Side-chain replacements in a minibinder against a Pseudomonas ADF-H domain protein

The target is an ADF-H domain-containing protein from Pseudomonas.

Target sequence: MLMPDFAVSWSGTRLIWTRMMAMASTGVLVADECRNAYNSLKLSKALRYIVFKVSDDYKEVVVESTGDRSATYEDFLSALTPRDARYAVVDFEFETAEGRRNKILFIAYITDSVSQRKRMVYASSKDALKVALTGISLEIQATEKDELEYDLVLAKVSKGLAIR

Starting binder: SLEDLELGFKLVLQYAVNYIKKENEKNPDFEITDETFEKVYNESAKKFIKDVGFSKKESKERMSYLQKKKKEYRKPLILFLQHFLNKYKQ

Every structure and outcome here is a computed prediction, not a laboratory measurement.

1. The first trial makes G8→W/K75→W in the binder, where G8 grazes target M120 and K75 lies against target W10. The modelled interface is no better or worse, so the start remains the working design. W8 contacts target M120 and W75 switches to target L2, while binder D4 loses M120, so gains and losses may cancel.

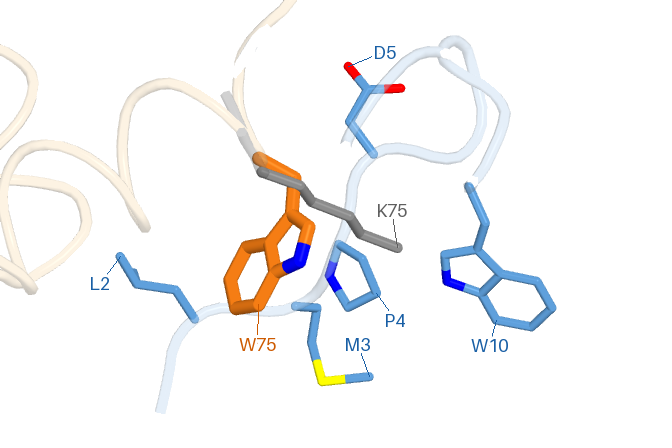
K75→W near target L2 and W10, with the old side chain gray, the new one orange and target residues blue. Only one of the repeated predictions is pictured each time, with dashes for its possible hydrogen bonds; some don't hold up in repeat predictions, and the text doesn't count them.

2. V52→L/Y73→T alters a valine touching target R119, M120 and A123 and a tyrosine touching target I16 and M20. The modelled interface deteriorates sharply, and both replacements are dropped. The binder cannot be placed reliably, leaving crowding by leucine and loss of the aromatic ring as guesses.

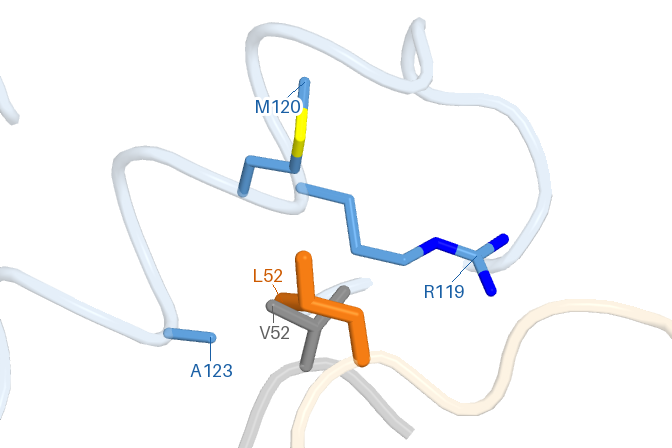
V52→L beside target R119, M120 and A123.

3. In F48→Y/R62→T, both original residues contact target M120, and R62 also hydrogen-bonds to target Q116. The pair is predicted to diminish binding and is set aside. With the binder's placement uncertain, no contacts explain why.

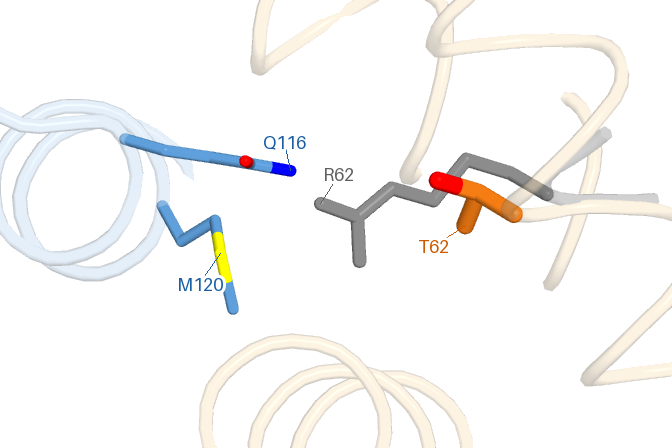
R62→T with target Q116 and M120.

4. P76→E/F80→L changes helix 3, where P76 meets target T13 and M20, and F80 covers target M20, M21 and A24. The modelled interface improves, making this the working design. E76 adds a hydrogen bond to target T13 and contact with I16, and L80 keeps the ring's partners, although binder E58 loses its salt bridge to target R119. Either the new bond or a better fit of leucine could be responsible.

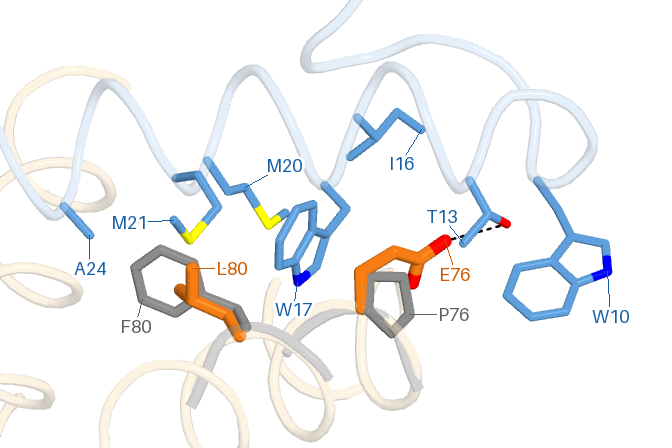
P76→E/F80→L facing target T13, I16, M20, M21 and A24.

5. L7→F/V52→F enlarges a leucine resting on target R117 and M120 and the valine beside target R119, M120 and A123. This variant is expected to be a much weaker binder and is discarded. No dependable bound arrangement emerges. Both trials that enlarge V52 fare badly, hinting at limited room, though neither isolates it.

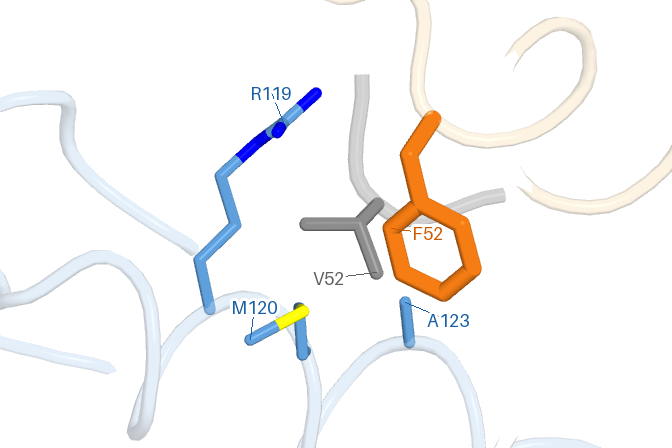
V52→F beside target R119, M120 and A123.

6. E3→D/D4→N changes two helix 1 residues that form salt bridges with target R117; D4 also contacts target M120. Predicted binding holds steady, and the pair is not kept. D3 has no lasting contact, and N4 only brushes target Q116, R117 and M120. The bridges may be worth little, as is common where water competes for charges.

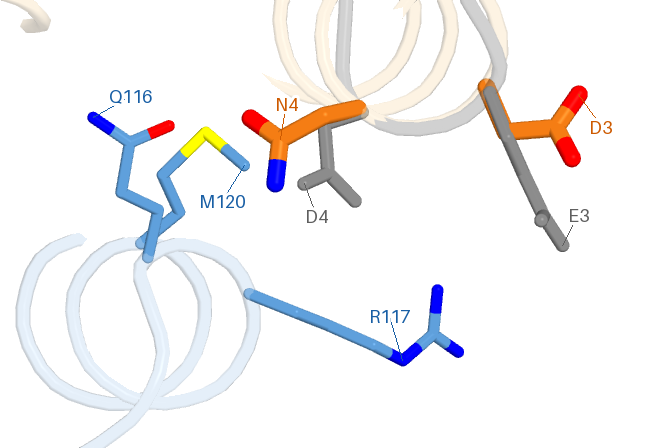
E3→D/D4→N near target Q116, R117 and M120.

7. E3→Q/Q14→L replaces the same glutamate, paired with target R117, and a glutamine that touches target A24 and hydrogen-bonds to the backbone of target M23 and T26. The modelled interaction gets weaker, so the working design stands. Q3 makes no stable contact, and L14 merely skims A24. Leucine's side chain cannot form hydrogen bonds, a plausible cause, though E3→Q may contribute.

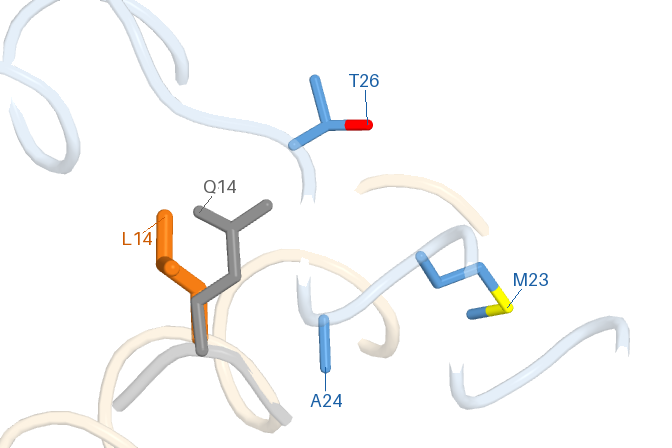
Q14→L with target M23, A24 and T26.

8. K10→E/F84→L involves a lysine against target M23 and a phenylalanine against target M21 and A24. The computed effect is neutral, and neither is retained. E10 still reaches M23 and L84 still reaches M21, which may suffice even though binder Y15 loses its hydrogen bond to the target A123 backbone.

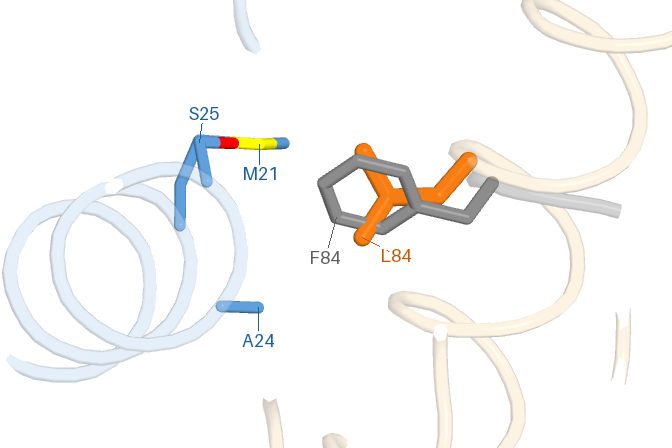
F84→L near target M21, A24 and S25.

9. L11→F replaces a helix 1 leucine lying on target M120 and S124. It is predicted to boost binding and is carried forward. F11 keeps both partners and adds target V121, while binder L13 gains target A24. The larger ring probably fills hydrophobic space that leucine leaves open.

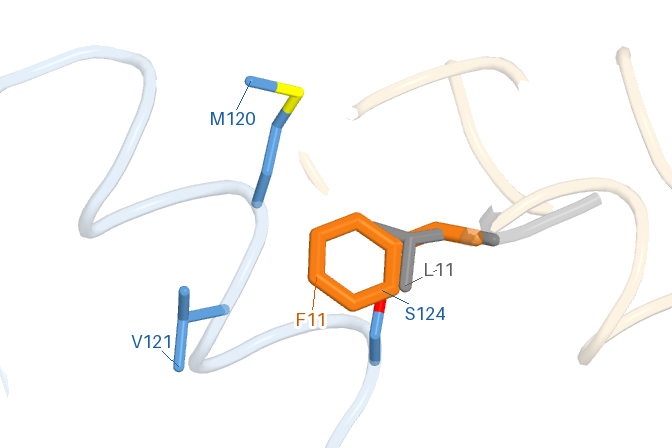
L11→F with target M120, V121 and S124.

10. E76→D/L80→K shortens the glutamate contacting target T13 and I16 and puts a charge where leucine meets target M20, M21 and A24. The combination is computed to be unfavorable and is dropped. The binder shifts, with D76 only grazing target W17 and K80 retaining just M21. A charge probably suits this nonpolar patch poorly, though the shorter acid may also matter.

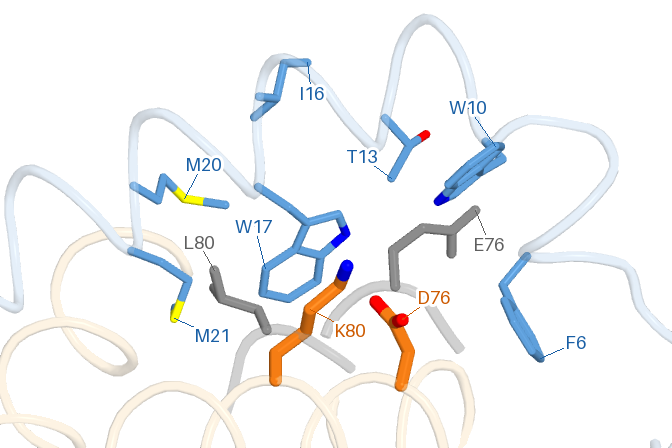
E76→D/L80→K among target T13, I16, W17, M20 and M21.

11. E76→P restores proline where glutamate hydrogen-bonds to target T13 and touches I16. The modelled interaction is essentially unchanged, so E76 stays. Proline keeps only the I16 contact. The hydrogen bond thus seems dispensable, suggesting that F80→L matters more in trial 4.

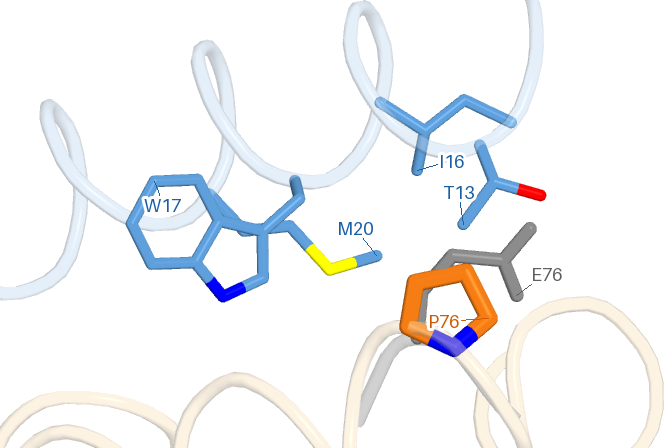
E76→P near target T13, I16, W17 and M20.

12. L77→S/L79→K makes two leucines polar: L77 sits against target M20, and L79 lightly touches target W17. Binding is predicted to diminish greatly, and the leucines stay. Neither new residue holds a target contact, and binder F9 and L13 also lose contact with target M23. The leucines may support the neighboring helix as well as the interface.

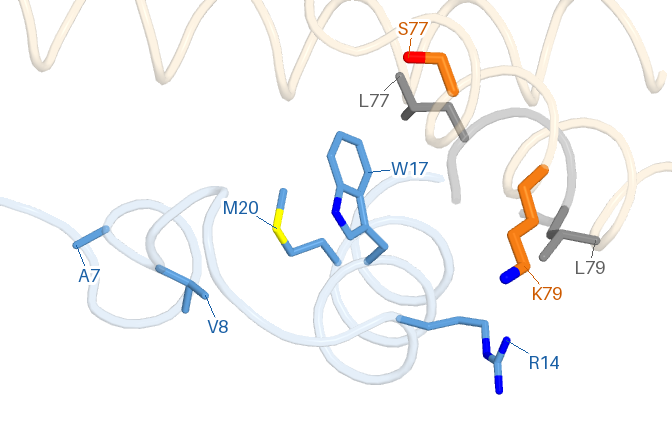
L77→S/L79→K with target R14, W17 and M20.

13. L80→V trims the side chain facing target M20, M21 and A24. The variant is expected to bind about as well, and L80 remains. Valine keeps both methionines but loses A24, while small contact changes elsewhere run both ways. A smaller hydrophobic residue appears adequate here.

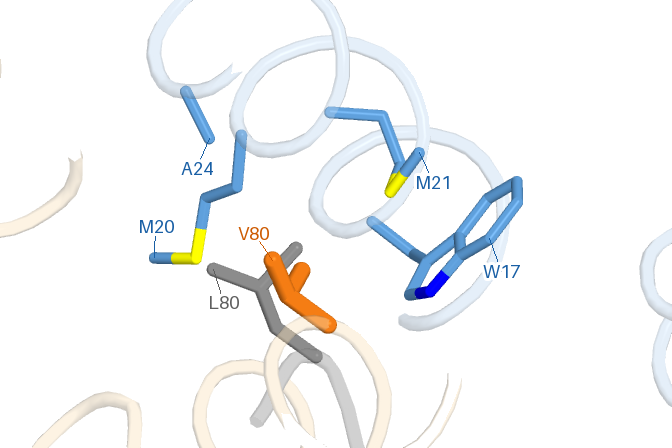
L80→V beside target W17, M20, M21 and A24.

14. D4→N/N18→K changes two residues now making only glancing contact, D4 with target R117 and M120 and N18 with target D127. The modelled interaction gets stronger, and both enter the working design. K18 forms a salt bridge with D127, while N4 stays peripheral. The new charge pair is a plausible reason, although it is not tested alone.

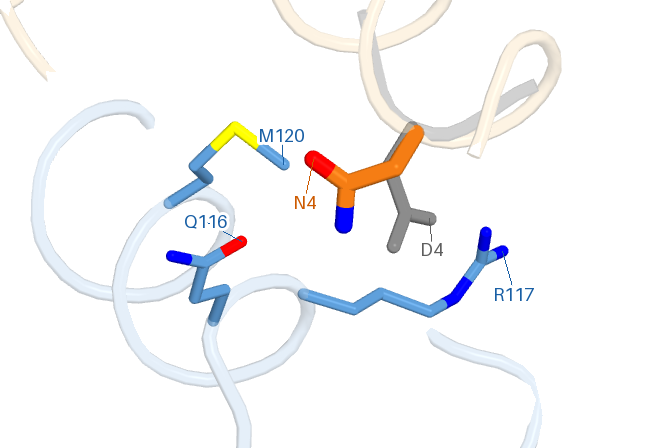
D4→N near target Q116, R117 and M120.

15. E76→P is tried on this updated design, where glutamate lies against target I16 and M20. Predicted binding stays level, so the working design is unchanged. Proline again contacts just I16, which may be all this position needs.

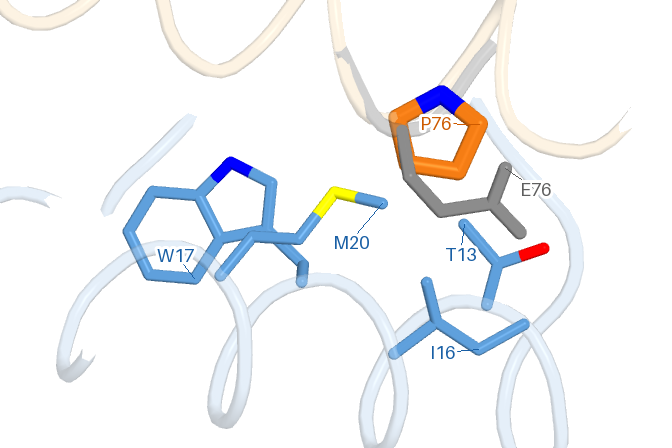
E76→P facing target T13, I16, W17 and M20.

16. R62→M/E76→P combines that replacement with removal of the arginine that hydrogen-bonds to target Q116 and touches M120. The pair is computed to be favorable and is adopted. M62 only brushes M120 and P76 contacts target I16, while binder N4 now bonds to Q116 and leans on M120. Since proline alone is neutral, the gain points to R62→M, at least in this pairing, perhaps because it makes room for N4.

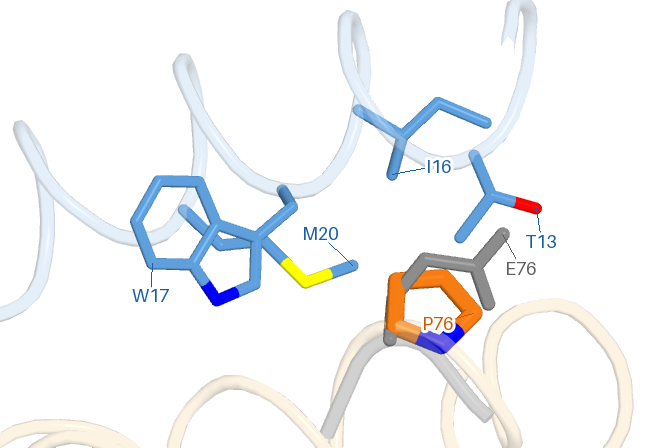
E76→P with target T13, I16, W17 and M20.

17. K10→V puts a short, branched residue where lysine runs along target M23 and T26. The modelled interface deteriorates, and lysine is retained. V10 keeps M23 but trades T26 for target F6, and binder F9 loses M23. As glutamate is tolerated in trial 8, length or helix preference probably matters more than positive charge.

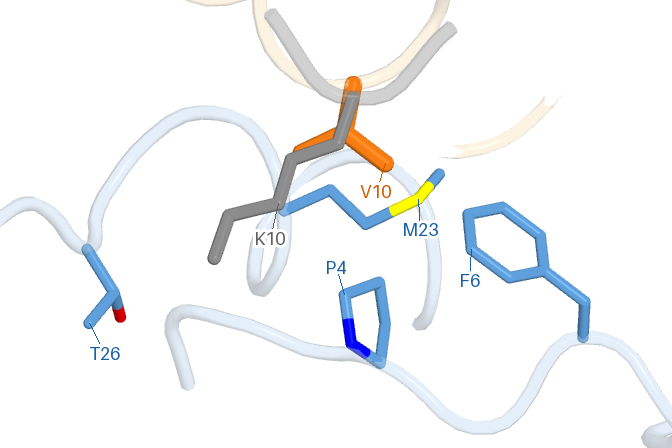
K10→V among target P4, F6, M23 and T26.

The best design comes from trial 16. It carries D4→N/L11→F/N18→K/R62→M/F80→L, with position 76 back at proline, and is expected to be a much stronger binder than the start.

Final binder: SLENLELGFKFVLQYAVKYIKKENEKNPDFEITDETFEKVYNESAKKFIKDVGFSKKESKEMMSYLQKKKKEYRKPLILLLQHFLNKYKQ

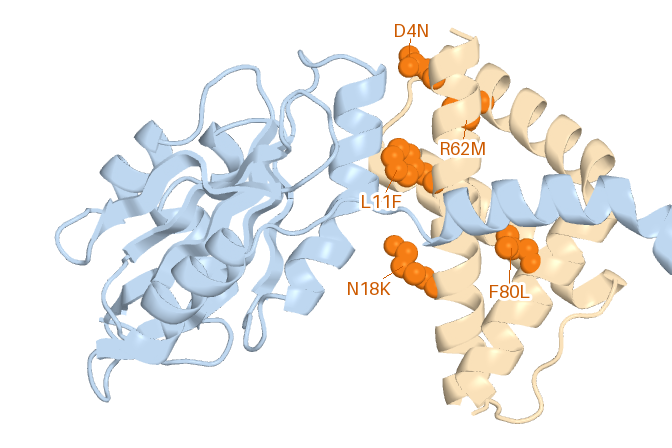
The final complex, with the target pale blue, the binder pale orange and side chains that differ from the start as orange spheres.

The predictions favor a binder that covers two hydrophobic patches on this target. Around target M120, binder L7, F11, F48, V52 and F54 supply the cover, with an aromatic ring preferred to leucine at 11. Along the target helix from I16 to A24, binder F9, L13, Y73, L77, L80 and F84 do so, with leucine or valine suitable at 80.

Among polar contacts, the favored design has binder Q14 bonding to the target backbone, K18 pairing with target D127, and N4 and E58 bonding to target Q116. Alongside N4 and P76, methionine is preferred to arginine at 62. Position 76 accepts proline or glutamate, and position 10 seems to suit a longer side chain than valine.

The predictions disfavor variants that enlarge V52, put leucine at 14, or make positions 77, 79 and 80 polar, though each of these warnings rests on paired replacements.